Engineer: The surface this nanobody covers is a largely hydrophobic patch, built from two helices, a strand and a short loop, on an SCP2 domain-containing protein from unclassified Chloroflexota.

Target sequence: MAEELTIEELMKRMPKAFLPEKAQGVEAVIQFHFTGGEAGDWYAAIAGGACSVDRGRRDNPTLAVTVDEQDWISIIGGKLNAMSAFAEQRLKLKGDLGLAMKMMGYFKL

Starting nanobody: QVQLVESGGGLAQAGGSLRLSCAASGRISIIKYMAWFRQPPGKEREFVAAGDVYGPATYYADSVKGRFTISRDNAKNTVYLQMNSLKPEDTAVYYCAALTRDDDPGVEYKVYWGQGTQVTVSS

Analyst: The structures and binding effects here are all computed, so they may be mistaken. Numbering runs sequentially along each chain, with no antibody scheme.

The binder's framework residues Phe37, Phe47 and Trp113 cover the target helix bearing Met83 and Ala87. Lys32 and Tyr33 in CDR1 and Tyr59 in CDR2 meet the other helix, at target Leu97 and Met101. From CDR3, Leu99, Tyr109 and Val111 gather around target Phe86.

Engineer: What does Y33K+A50G+Y59I+L99D do?

Analyst: It ranks far worse than the start. Binder Tyr33 originally rests against target Leu97 and Met101, Tyr59 against Met101, and Leu99 against Phe86, while Ala50 in CDR2 only grazes Met101. The candidate has no reliable pose, so its new contacts are unknown. Placing lysine and aspartate against greasy side chains is a plausible cost.

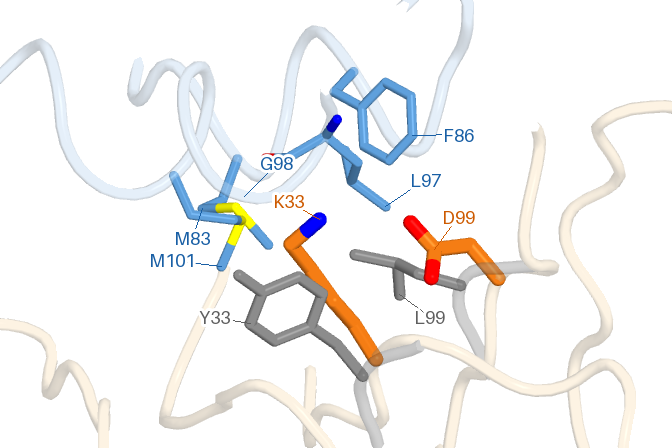
Y33K and L99D overlaid on the earlier pose near target Phe86, Leu97 and Met101, with old side chains gray, new ones orange and target residues blue. In every panel, a dashed line is a polar contact in that particular model; the text goes by what most predictions agree on, which may be fewer bonds.

Engineer: And A50S+L99T+G106H+Y109R?

Analyst: This is predicted to weaken binding, and the pose is uncertain. In the start, binder Tyr109 touches target Phe86, Leu93, Gly95 and Leu97, pairs backbones with Leu93, and hydrogen bonds to the Gly95 and Leu97 backbone. Arginine there and threonine at 99 make the cover over Phe86 more polar, which may matter more than the peripheral substitutions.

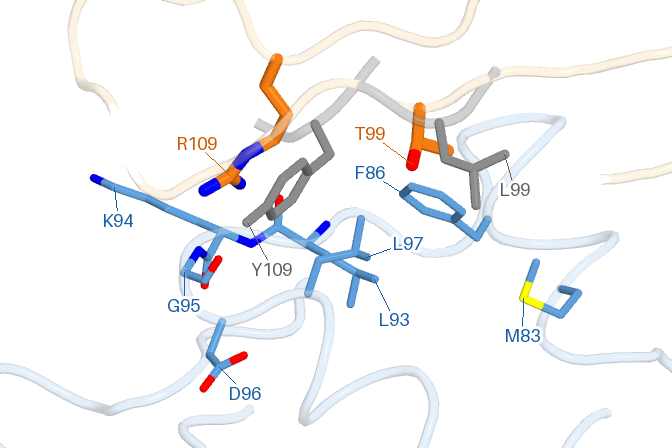
Y109R and L99T overlaid on the earlier pose near target Phe86, Leu93 and Leu97.

Engineer: How about K32Y+Y59N+G106S+E108R?

Analyst: It ranks worse, with no dependable placement. In the binder's CDR3, Glu108 lies against target Lys92 and Gly106 brushes Lys94, so arginine at 108 could meet repulsion. The candidate also changes the binder residues touching Leu97 and Met101, so the blame stays shared.

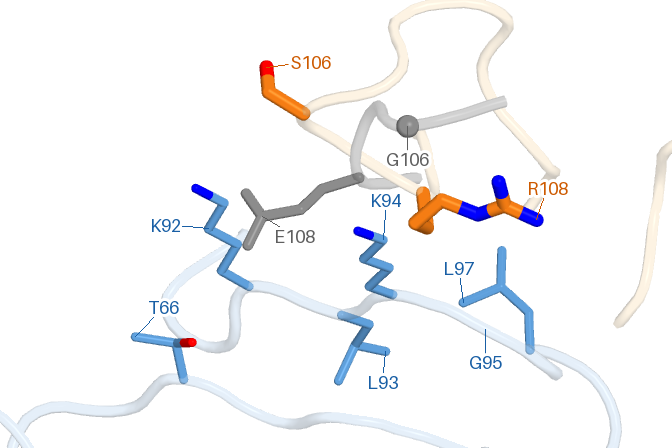
E108R and G106S near target Lys92, Leu93 and Lys94.

Engineer: What about Y33H+Y109F?

Analyst: Binding is predicted to diminish. Phenylalanine lacks the hydroxyl that binder Tyr109 can offer the target backbone, and histidine gives target Leu97 and Met101 a smaller, more polar ring than Tyr33. Either could contribute, but the pose is too doubtful to tell.

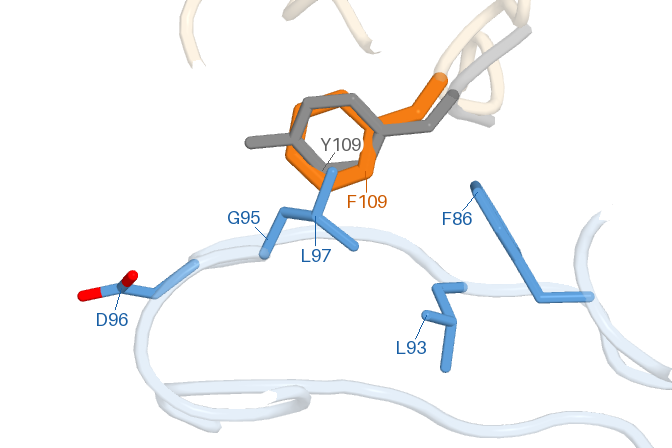
Y109F beside target Phe86, Leu93, Gly95 and Leu97.

Engineer: And G106E+Y109P?

Analyst: That pair ranks far worse, and no clear pose emerges. Proline has no backbone NH and restricts the chain, so it may disrupt the pairing of binder position 109 with target Leu93. The effect of glutamate near target Lys94 cannot be separated out.

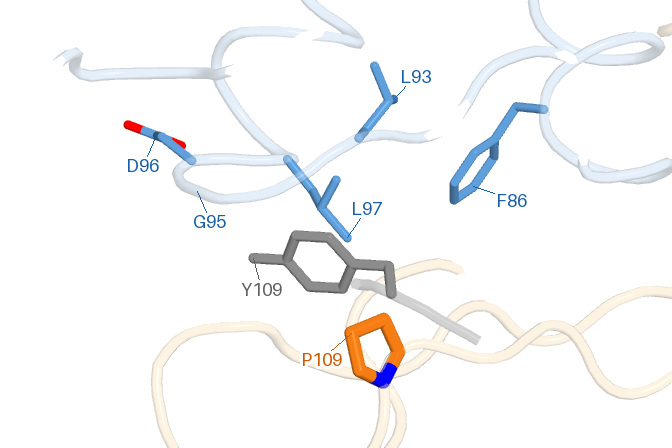
Y109P beside target Phe86, Leu93 and Gly95.

Engineer: What comes of Y33F+Y59L+L99V+Y109R?

Analyst: It is predicted to weaken binding greatly, leaving the placement unresolved. The first three substitutions stay hydrophobic but reshape the binder's contacts with target Leu97, Met101 and Phe86, while arginine brings charge beside Phe86. Poor fit and a buried charge are both possible.

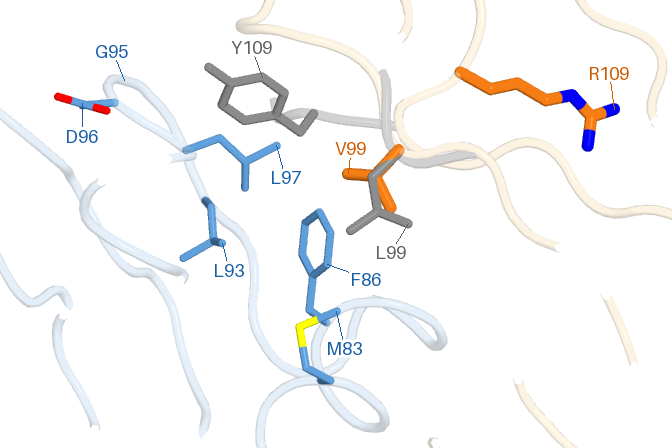
Y109R and L99V overlaid on the earlier pose near target Phe86, Leu93 and Leu97.

Engineer: Take Y33N+L99A+G106N+Y109A.

Analyst: It ranks far worse, without a trustworthy pose. Three binder side chains that cover target Phe86, Leu97 and Met101 shrink at once. Together they may leave too little hydrophobic contact, though that does not show which of them is needed.

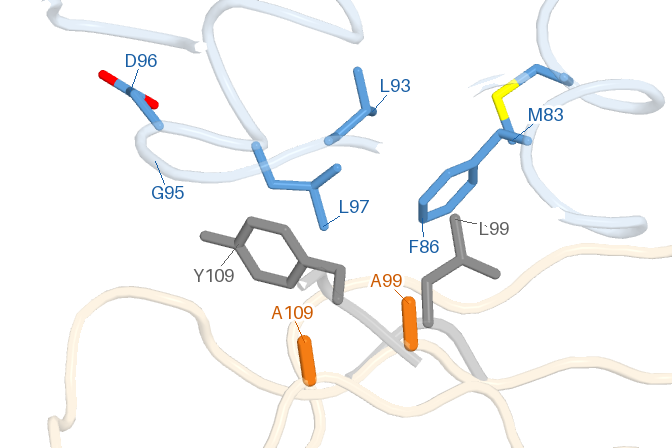
Y109A and L99A overlaid on the earlier pose near target Phe86, Leu93 and Leu97.

Engineer: And Y33M+Y59W+L99T+G106R?

Analyst: Predicted binding diminishes sharply, and the new contacts are unclear. Both binder tyrosines against target Met101 change shape, threonine offers Phe86 less than leucine does, and arginine arrives near target Lys94. Any of these might unsettle the fit.

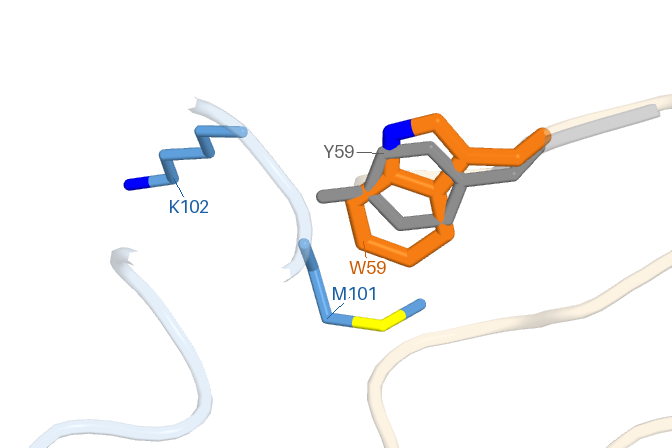
Y59W overlaid on the earlier pose near target Met101 and Lys102.

Engineer: How does Y33W+G106R+Y109E+V111F fare?

Analyst: It ranks worse, with an uncertain pose. Larger rings replace binder Tyr33, against target Leu97 and Met101, and Val111, against Phe86, and may crowd those spots. Glutamate at 109 would also put charge beside Phe86. The starting nanobody is still the best design so far.

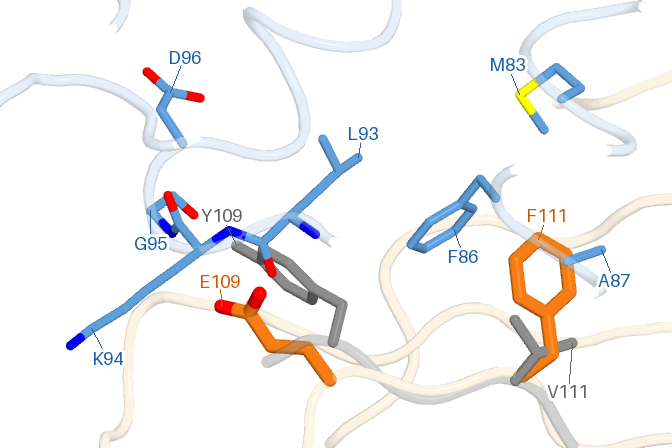
Y109E and V111F overlaid on the earlier pose near target Met83, Phe86 and Ala87.

Engineer: What about R101Q+Y109A?

Analyst: This is predicted to boost binding greatly and becomes the best design so far. In CDR3, binder Arg101 has no steady target contact, whereas Gln101 hydrogen bonds to the backbone of target Gly95. Ala109 gives up the tyrosine's contacts with Gly95 and Leu97 but still touches Phe86 and pairs backbones with Leu93.

So the large ring is dispensable here. Removing it may let glutamine's neutral amide reach the loop, although neither substitution is tested alone. The earlier candidate with Ala109 keeps Arg101 and also loses Tyr33 and Leu99, which could explain the difference.

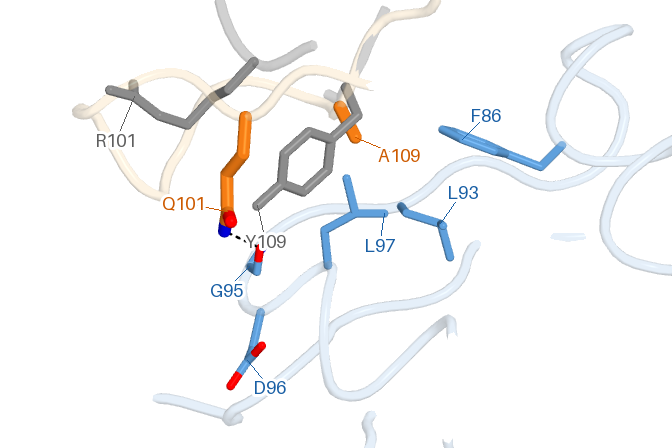
Y109A and R101Q near target Phe86, Leu93 and Gly95.

Engineer: Building on that design, what does Y33T+Y59L+T100I+A109K do?

Analyst: It ranks worse. The binder shifts, and Lys109 loses both the Phe86 contact and the Leu93 pairing that alanine has. Thr33 keeps target Leu97 and Met101 but loses Gly98, Leu59 moves from Met101 to Met83 and Met104, and position 100 in CDR3 trades a faint touch on Leu97 for one on Phe86.

Binder Phe37 and Ala50 gain contacts with target Ser84 and Met101, but Glu108 leaves Lys92, Val111 leaves Phe86, and binder Asp52 approaches the like-charged target Asp96. The new contacts apparently fail to repay the loss of CDR3's hold.

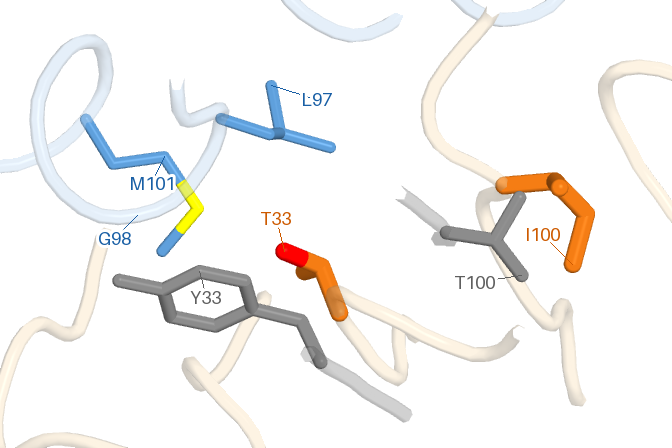
Y33T and T100I near target Leu97, Gly98 and Met101.

Engineer: And L99R+E108G?

Analyst: The pair is predicted to weaken binding severely, with no settled pose. In the best design so far, binder Leu99 touches target Phe86 and Met101, an unwelcoming setting for arginine. Glycine also removes the acidic side chain lying against target Lys92 and Lys94, so both may cost something.

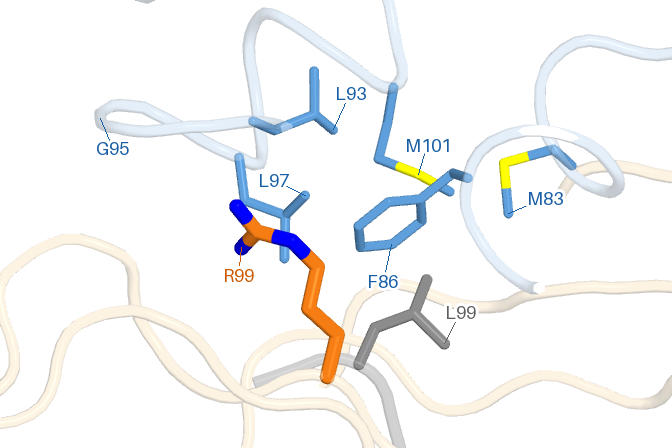
L99R overlaid on the earlier pose near target Phe86, Leu97 and Met101.

Engineer: What happens with Y33R+Y59D+L99R+P105A?

Analyst: It ranks far worse and cannot be placed reliably. Three binder residues touching target Met101 all become charged, and burying them would probably cost too much in lost hydration. Binder Pro105 in CDR3 only skims target Lys94 and Gly95, though replacing it could loosen the loop.

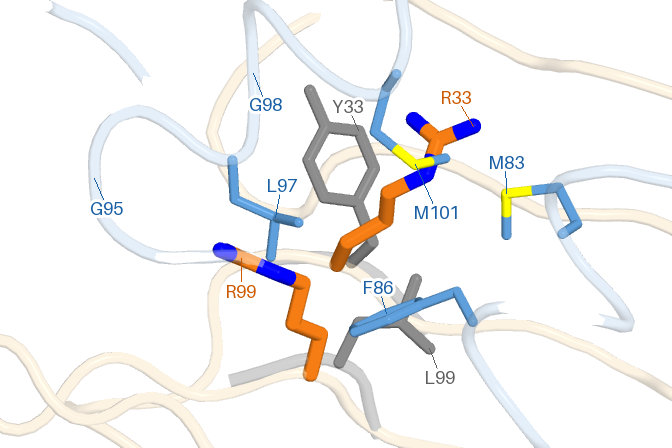
L99R and Y33R overlaid on the earlier pose near target Phe86, Leu97 and Met101.

Engineer: And Y33R+L99F+T100Y+A109T?

Analyst: Binding is predicted to diminish greatly, and the pose is doubtful. Arginine replaces the binder ring against target Leu97, Gly98 and Met101. Meanwhile positions 99 and 109 by Phe86, and 100 by Leu97, all grow, so crowding may add to the cost of the charge.

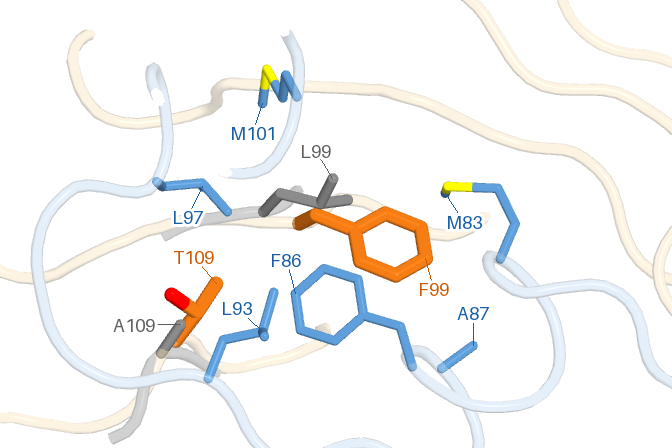
A109T and L99F near target Phe86, Leu93 and Met101.

Engineer: How about Y33H+L99P+T100N+G106V?

Analyst: This candidate ranks far worse, with its contacts undetermined. It replaces binder Tyr33 and Leu99, which both meet target Met101. Adding proline at 99 and removing the flexible glycine at 106 could also distort CDR3.

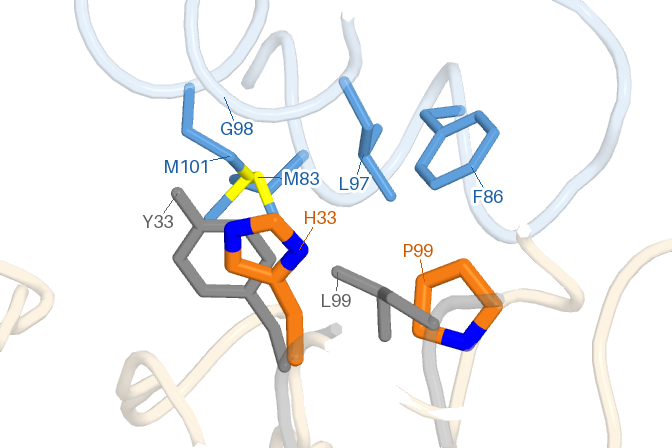
Y33H and L99P overlaid on the earlier pose near target Phe86, Leu97 and Met101.

Engineer: What does I28T+D103P+G106Q+A109N do?

Analyst: It is predicted to strengthen binding greatly and is carried forward as the best design so far. Binder Asn109 keeps alanine's Phe86 contact and Leu93 pairing, and adds packing against target Leu93 and a hydrogen bond to the Gly95 backbone. Binder Gln101 now also nestles against Gly95. A compact, neutral amide seems to suit this exposed backbone.

Binder positions 28 in CDR1 and 103 in CDR3 have no steady target contact before or after, and Gln106 only brushes Lys94, as glycine does. Contacts reveal no benefit from these three, but they may affect loop shape, so asparagine cannot take sole credit.

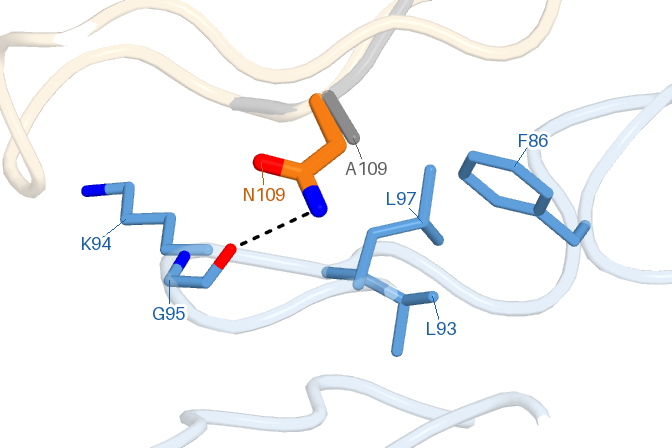
A109N beside target Phe86, Leu93 and Gly95.

Engineer: And Q101R+N109E?

Analyst: It ranks far worse, and the pose becomes unreliable. Binder Gln101 lies along target Gly95, Asp96 and Leu97 and hydrogen bonds to the Gly95 and Leu97 backbone, while Asn109 also bonds to Gly95. Both amides give way to longer, charged side chains, which probably fit this site poorly. Glutamate, unlike asparagine, cannot normally donate a side-chain hydrogen bond.

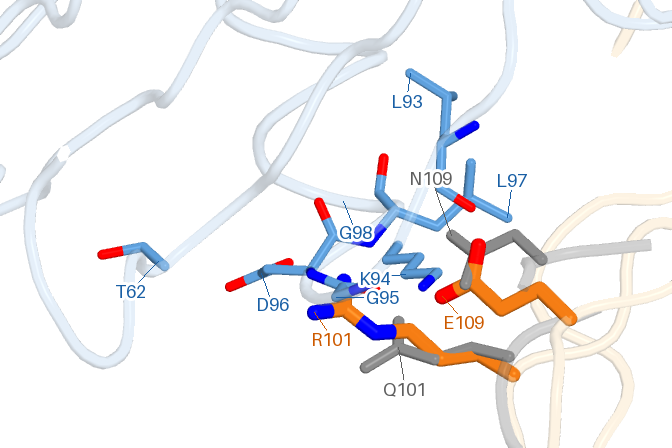
N109E and Q101R overlaid on the earlier pose near target Leu93, Gly95, Asp96 and Leu97.

Engineer: Which design comes out best overall?

Analyst: The one carrying I28T+R101Q+D103P+G106Q+Y109N relative to the start. It ranks far better than the starting nanobody, and its interface is predicted with confidence.

Final nanobody: QVQLVESGGGLAQAGGSLRLSCAASGRTSIIKYMAWFRQPPGKEREFVAAGDVYGPATYYADSVKGRFTISRDNAKNTVYLQMNSLKPEDTAVYYCAALTQDPDPQVENKVYWGQGTQVTVSS

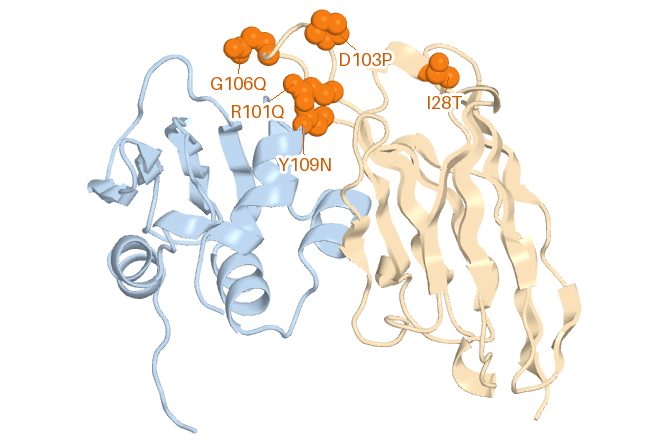
The whole final complex, with the target pale blue, the binder pale orange and side chains that differ from the start as orange spheres.

Engineer: So what does this target want from a binder?

Analyst: The predictions favor hydrophobic cover for the helices and neutral hydrogen-bonding groups for the loop. They favor keeping binder Tyr33 and Tyr59 against target Met101, and Leu99 and Val111 against Phe86. Every candidate changing these ranks worse, though always with other substitutions present. Binder Phe37, Phe47 and Trp113 cover target Met83 and Ala87, and binder Arg45 forms a salt bridge with Glu88, but those positions are never varied.

At the strand and loop, the favored arrangement is binder Gln101 and Asn109 bonding to the target backbone around Gly95, with position 109 pairing backbones with Leu93 and the acidic Glu108 beside Lys92. The predictions argue against charge at binder positions 33, 59, 99 and 109, proline at 99 or 109, and shrinking or enlarging several of the hydrophobic contacts at once.